# Designing a minibinder against a *Bifidobacterium imperatoris* tail fiber protein

The target was a tail fiber protein from *Bifidobacterium imperatoris*.

Target sequence: MGARPHTLRDSLTQSSVSFTGPYAMNVRLMRIGRIVIAVGQPSPSSSYVTGELKATEKIPEGYRPAINGAILFVSNNGGAVGSWYIDSDGSITIRGKADKGYFQTCTGSWLTA

Starting binder sequence: SREREREKRRLERELKRLQRKLKRLMRQLEDFAAGFARALLAGDASDEDIREYFRQDEKLAKKGIKQYDKVFRVHRELEEVERQ

Predicted structure:
């Protein structure tokens, strides 16, 4: 039974949350132990961003990265891709351009505290 | 003008090529994350497995950011040409 950094109970613990992120994008986060994996759902995007912009939305508590600078890629059906830089306080900094569109997906993962 | 139209078509072709590469990277990231989630839920992910996942995920994400920057640059160039 050697010592593992994650106990069996920690590795079996799972939860999820859905929230509305920037641009009304629905995001589902799955947490398994200390690991968070984003699972995108199609949703409309409402605007473009050029450069970097601090969002008013935050990643929900319990799902925030332990270390600043986690990355979540986001895209729409038009092929535009953006990224959200996520800090440990849940802050989201949007970099890049996300067109209005249908079908949006996201991908990213990080470790929580 | 003709010169402007040639540049627009060149940029459109480049944009499509870069977007296809970006979509492939996004699919790689998505497939990689889904496979890891299944492994975690089904069995014992060791600390080393988790560290390796994040090492590879960071590598792919960096490639994605670089590819996105190329797409963004060409998109802005195309917008400038179209404004003329």
């Amino acid at each position: 039974m050697g010592a593992r950094p994650h106990t069996l109970r920690d590795s079996l613990t799972q939860s999820s949350v859905s929230f509305t992120g920037p641009y009304a994008m629905n995001v589902r986060l799955m947490r398994i132990g200390r690991i968070v994996i984003a699972v995108g759902q199609p949703s409309p995007s409402s605007s473009y961003v050029t450069g970097e912009l601090k969002a008013t939305e935050k990643i929900p508590e319990g799902y925030r990265p332990a270390i600043n600078g986690a990355i979540l890629f986001v895209s729409n059906n038009g092929g535009a891709v953006g990224s959200w830089y996520i800090d440990s306080d849940g802050s989201i900094t949007i970099r890049g351009k996300a067109d209005k569109g249908y079908f949006q997906t996201c991908t990213g993962s990080w470790l929580t505290a | 003008s003709r010169e402007r139209e040639r540049e627009k078509r060149r940029l459109e072709r480049e944009l499509k090529r870069l977007q296809r590469k970006l979509k492939r990277l996004m699919r790689q990231l998505e497939d990689f994350a889904a496979g890891f989630a299944r492994a975690l839920l089904a069995g014992d992910a060791s600390d080393e497995d988790i560290r390796e996942y994040f090492r590879q995920d960071e590598k792919l994400a960096k490639k994605g950011i670089k590819q996105y920057d190329k797409v963004f640059r060409v998109h802005r160039e195309l917008e400038e040409v179209e404004r003329q």

None of these binders was made or assayed, so all structures and binding effects are computed predictions.

## Round 1: L22Q

L22Q, in the binder's first helix, scored about level with the starting design, which remained the running best. The substitution replaced a hydrophobic side chain with a polar amide, but neither version could be placed reliably on the target, leaving no contacts to compare.

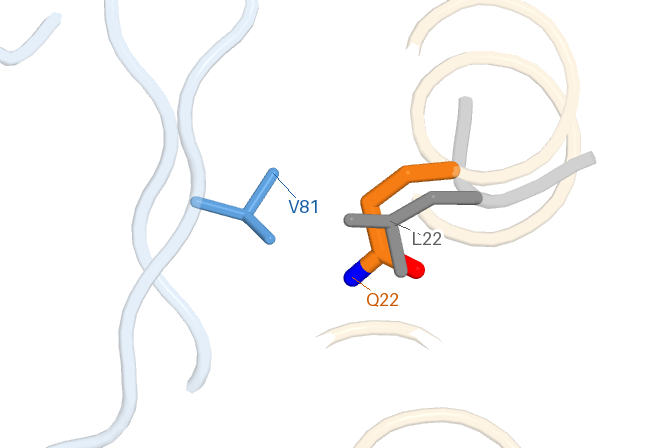
L22Q near target V81, with the old side chain in gray, the new one in orange and the target in blue. In every panel, a dashed line is a polar contact in that particular model; the text follows the consensus of the predictions, so the two can differ.

## Round 2: Y53F, F54H and D57P

Together, Y53F, F54H and D57P in helix 2 were predicted to impair binding and were dropped. The binding geometry was uncertain before and after. Proline tends to disrupt helices, although its effect could not be separated from the two aromatic swaps.

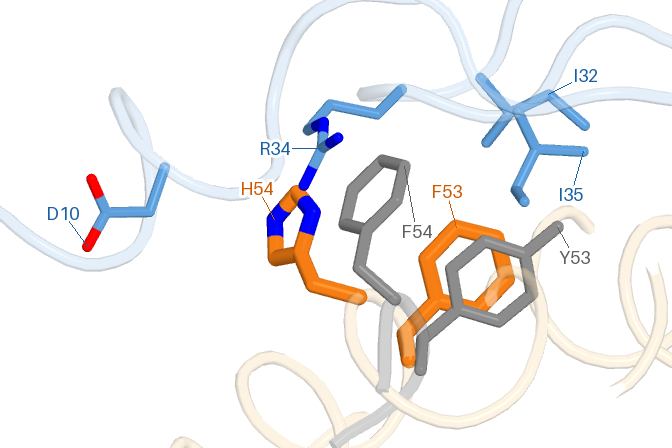
F54H and Y53F near target D10, I32, R34 and I35, with the old binder overlaid on the new pose.

## Round 3: I50D

I50D scored below the running best and was discarded. It put a negative charge in place of a hydrophobic side chain in helix 2, but without a dependable model of either complex, the loss could not be traced to a contact.

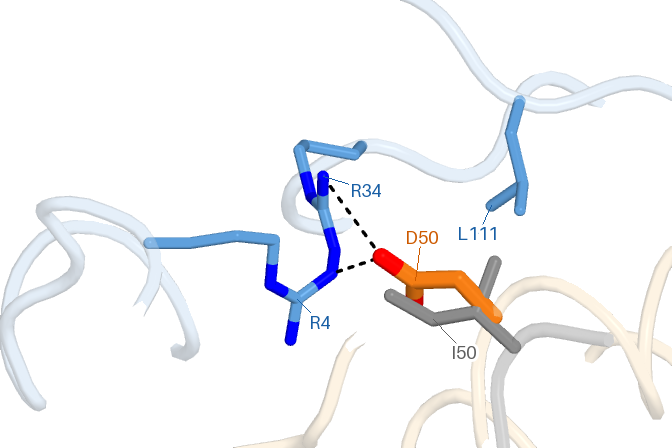
I50D near target R4, R34 and L111, with the old binder overlaid on the new pose.

## Round 4: A61N

A61N left predicted binding essentially unchanged and was not adopted. Exchanging a methyl group for a small amide in helix 2 did nothing to settle where the binder sat.

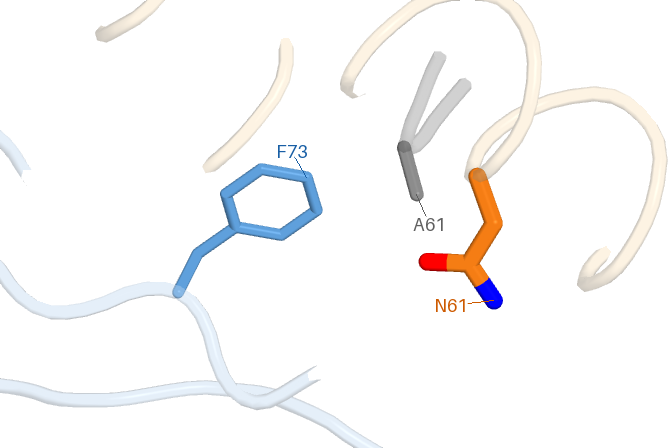
A61N beside target F73.

## Round 5: D44Q, F54W and I65S

The combination of D44Q, F54W and I65S was expected to reduce affinity, so the starting design stayed. It removed a charge from the binder's loop and, in helix 2, enlarged one ring and traded isoleucine for a small polar residue. The docking remained too uncertain to explain the result.

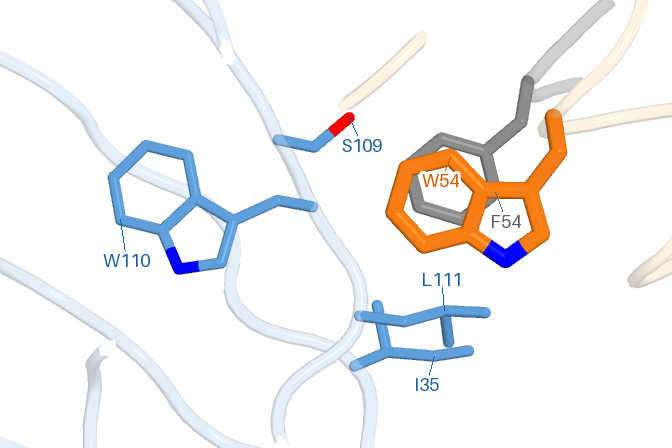
F54W with target I35, S109, W110 and L111.

## Round 6: I50N, I65N and R76S

I50N, I65N and R76S, all in helix 2, scored below the running best and were set aside. Two asparagines in place of isoleucines may have cost hydrophobic surface or helix stability, but there were no trustworthy contacts to check this against.

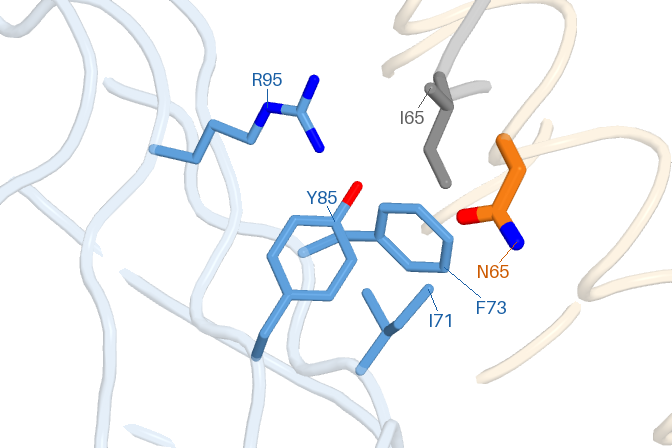
I65N with target I71, F73, Y85 and R95.

## Round 7: Y68L

Y68L, in helix 2, was predicted to improve binding greatly and became the running best. With tyrosine, the binder's placement had been unresolved. With leucine it took up a defined position, in which L68 rested against target V81 and G82.

A valine beside a glycine on a strand offers a small nonpolar patch with accessible backbone. Leucine probably let the helix lie close to this patch, where the longer, rigid, hydroxyl-tipped tyrosine may not have fitted.

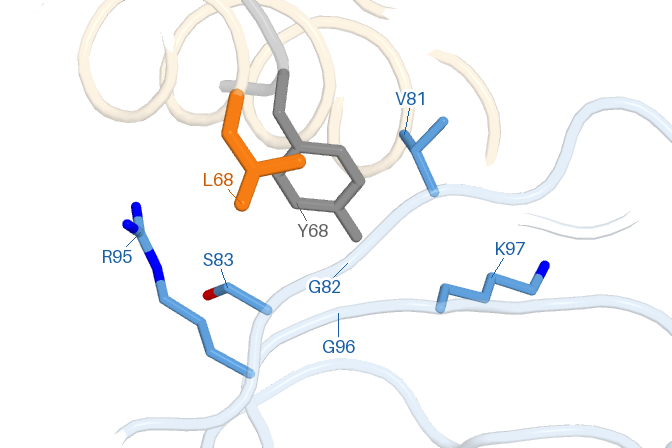
Y68L with target V81, G82, S83, R95, G96 and K97.

## Round 8: A33N

Added to the Y68L design, A33N in helix 1 scored far below it and was rejected. Alanine had only grazed target I37. Asparagine formed a hydrogen bond to target T107, but binder F54 lost its contact with target S109. The larger side chain may have disturbed neighboring packing by more than a hydrogen bond could repay.

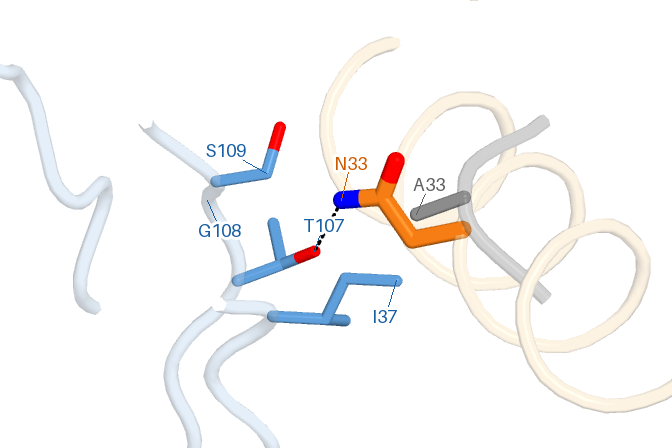
A33N with target I37, T107, G108 and S109.

## Round 9: F36D

F36D was expected to reduce affinity sharply and was not kept. This helix 1 phenylalanine had leaned on target I35, and with aspartate the binder no longer docked convincingly. A carboxylate is costly to bury against isoleucine, which suggested that the position needed a hydrophobic residue.

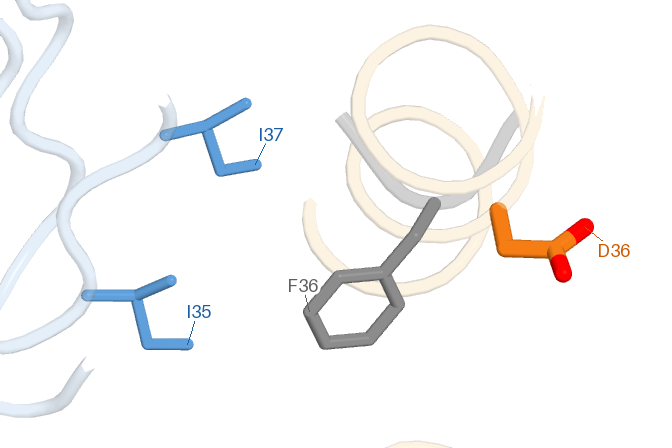
F36D near target I35 and I37, with the variant overlaid on the earlier pose.

## Round 10: L41T, A61Y and H75Q

L41T, A61Y and H75Q were together predicted to impair binding severely, and all were dropped. In helix 1, L41 had contacted target Q14 and I32, whereas threonine found no lasting partner. In helix 2, H75 had lain against target K97, while glutamine only brushed target V81. Y61 kept alanine's contact with target F73, added target I71 and G108, and hydrogen-bonded to the I71 backbone.

The whole binder shifted. Its Q19 moved from target G79 to V81, its K23 and D47 picked up target S75 and T7 respectively, and its F36 left target I35. The new contacts apparently did not make up for the old ones, though no single substitution could be blamed.

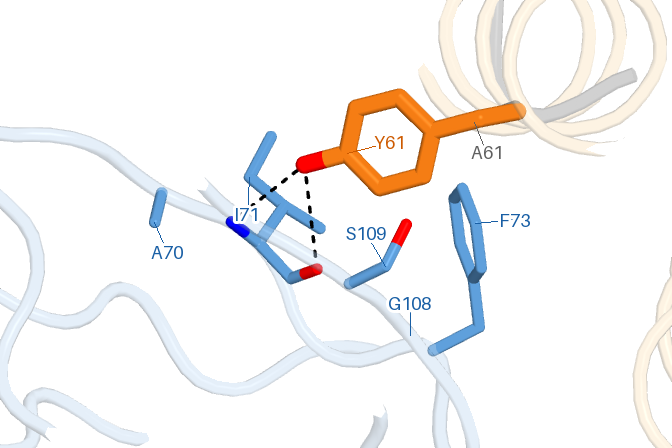
A61Y near target A70, I71, F73, G108 and S109, with the old binder overlaid on the new pose.

## Round 11: M26L, E30Y and F54V

The variant carrying M26L, E30Y and F54V scored far below the running best and went no further. In helix 1, M26 had covered target F73, V74, S75 and T107, and E30 had skimmed target C106 and T107. In helix 2, F54 had spanned target I35, S109, W110 and L111. The variant had no reliable placement. Losing methionine's flexible reach or phenylalanine's broad face could have been responsible, as could the added tyrosine bulk.

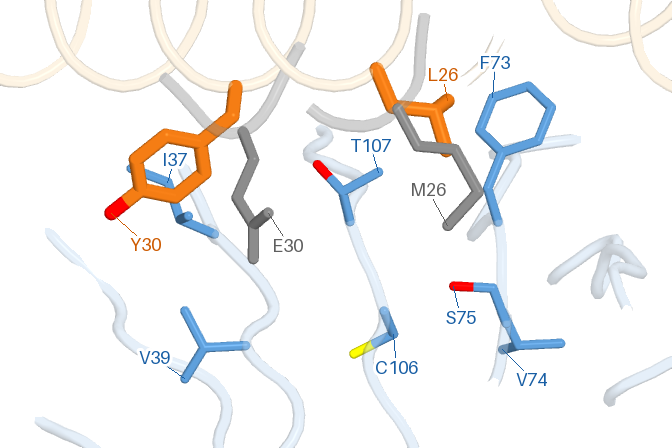
M26L and E30Y with target I37, V39, F73, V74, S75, C106 and T107.

## Round 12: A33F

A33F was expected to reduce affinity greatly and was discarded. Alanine's light contact with target I37 gave way to an unresolved complex. Since both a polar and a hydrophobic replacement had fared badly, limited room was the likeliest explanation.

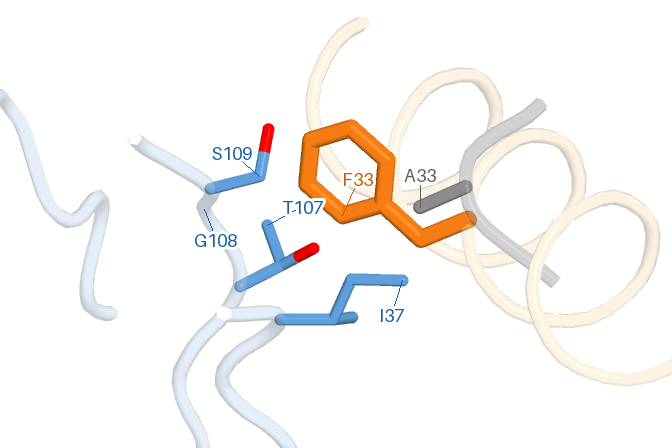
A33F with target I37, T107, G108 and S109.

## Round 13: L29E, A61Y and F72I

L29E, A61Y and F72I scored far below the Y68L design, which stayed the running best. L29, in helix 1, had touched target F73 and T107; glutamate hydrogen-bonded to T107 but gave up F73. In helix 2, Y61 retained target F73, reached G108 and bonded to the target S109 backbone, while I72 met target R95 and G96 as phenylalanine had.

Elsewhere, binder K23 gained target S75 and binder I65 lost target Y85. A partly buried charge or crowding by tyrosine might explain the drop, but neither was tested alone.

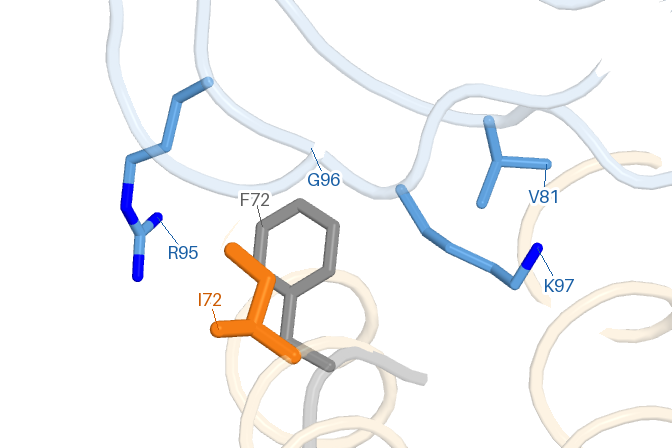
F72I with target V81, R95, G96 and K97.

## Round 14: L22A, A61N and H75Y

L22A, A61N and H75Y were expected to enhance affinity, and all three joined Y68L in the running best. Each kept its predecessor's target partner: A22 in helix 1 touched V81, while N61 and Y75 in helix 2 touched F73 and K97 respectively. Binder I50 gained target L8 and binder L68 gained target F73, although binder M26 lost target T107.

Tyrosine may have offered a broader face to the lysine's aliphatic chain, and alanine may have allowed closer seating. The credit belonged to the set, since A61N alone had been neutral in the poorly defined starting complex and the others were never isolated.

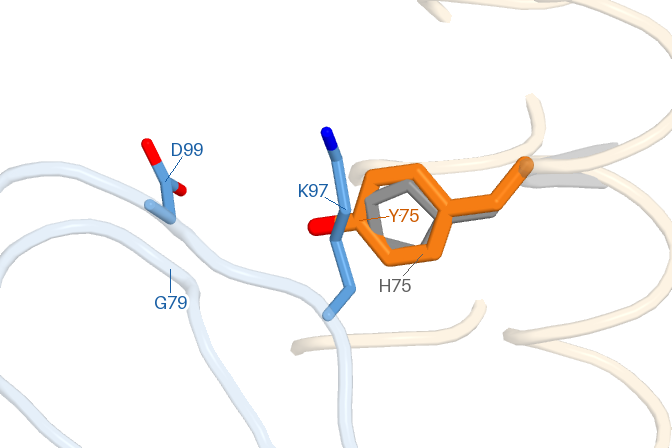
H75Y with target G79, K97 and D99.

## Round 15: E30I, D47G and F72W

On this new background, E30I, D47G and F72W were predicted to impair binding heavily and were rejected. The backbone of E30 in helix 1 had hydrogen-bonded to target T107. In helix 2, D47 had made glancing contact with target L8 and R9, and F72 had rested on target R95 and G96. No dependable binding mode remained. Glycine could have loosened the helix, or tryptophan could have been too large, but the cause was not established.

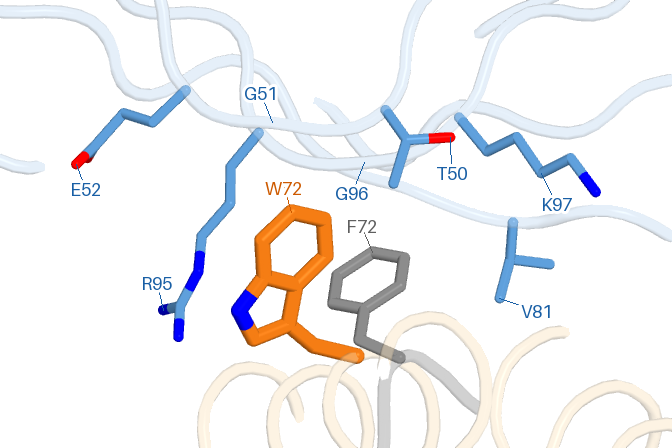
F72W with target T50, G51, E52, V81, R95, G96 and K97.

## Round 16: F54L

F54L, in helix 2, scored far below the running best and was not retained. Phenylalanine had bridged target I35, S109, W110 and L111, whereas leucine reached only L111. Binder L40 and I50 also lost target I35, and binder I65 lost target Y85. A new hydrogen bond from binder D57 to target S109 did not compensate. Hydrophobicity alone seemed insufficient here, and the phenyl ring's shape probably helped seat the surrounding interface.

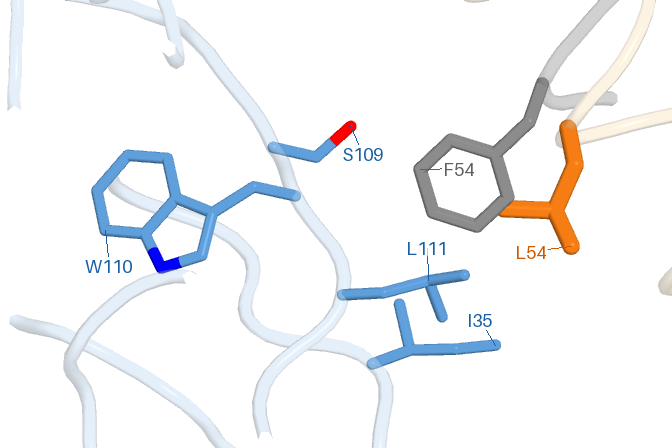
F54L with target I35, S109, W110 and L111.

## Round 17: K23R, L29I and L40I

K23R, L29I and L40I, all in helix 1, were expected to reduce affinity steeply, leaving the running best unchanged. K23 had hydrogen-bonded to the target N76 backbone and lain along target G79 and V81; arginine made only a hydrogen bond to the G79 backbone. I29 kept target F73 and added T107, I40 kept target I32 and I35, and binder I50 lost target L8.

The lost lysine contacts may have mattered, as may isoleucine's β-branching, which suits a helix less well than leucine does.

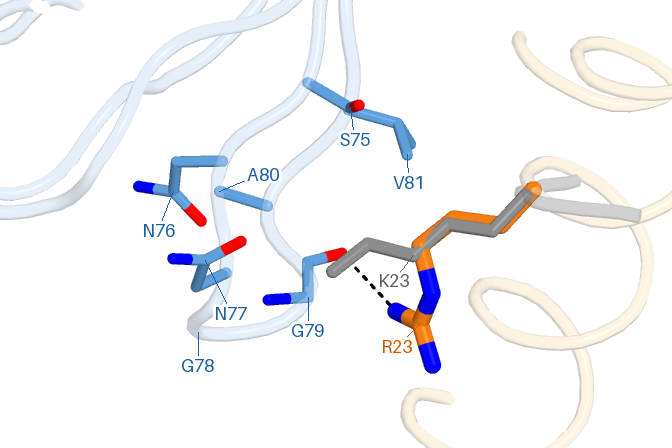
K23R with target S75, N76, N77, G78, G79, A80 and V81.

## The final design

The best design overall came from round 14, carried L22A, A61N, Y68L and H75Y, and scored far above the start, with a confidently predicted interface.

Final binder sequence: SREREREKRRLERELKRLQRKAKRLMRQLEDFAAGFARALLAGDASDEDIREYFRQDEKLNKKGIKQLDKVFRVYRELEEVERQ

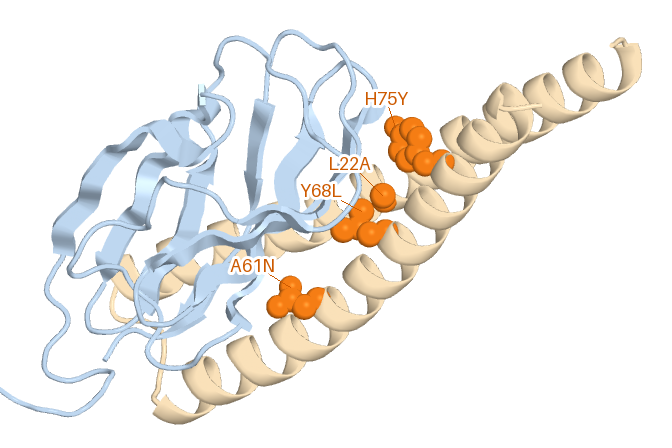
The final complex, with the target in pale blue, the binder in pale orange and the side chains that differ from the start as orange spheres.

## What this target wants from a binder

The predictions favored two helices laying mostly hydrophobic side chains across the target's strands. Single substitutions gave the clearest evidence: leucine at binder position 68 against target V81 and G82, phenylalanine at 54 across target I35 and S109 to L111, a hydrophobic ring at 36 beside target I35, and a small alanine at 33.

Combined substitutions gave weaker support to binder M26 and L29 on target F73, L40 and L41 on target I32, F72 and Y75 along target R95 to K97, and compact residues at binder positions 22 and 61. The final model also used binder I50 and I65 for packing, hydrogen bonds from binder Q19, K23 and Y53, and a salt bridge from binder D69 to target R95.

The predictions disfavored extra bulk at binder position 33, a negative charge at 36 and an aliphatic residue at 54. Tyrosine at 61 appeared only in losing combinations. Variants that gained a hydrogen bond while giving up established packing repeatedly scored lower, so the models favored protecting the hydrophobic fit first.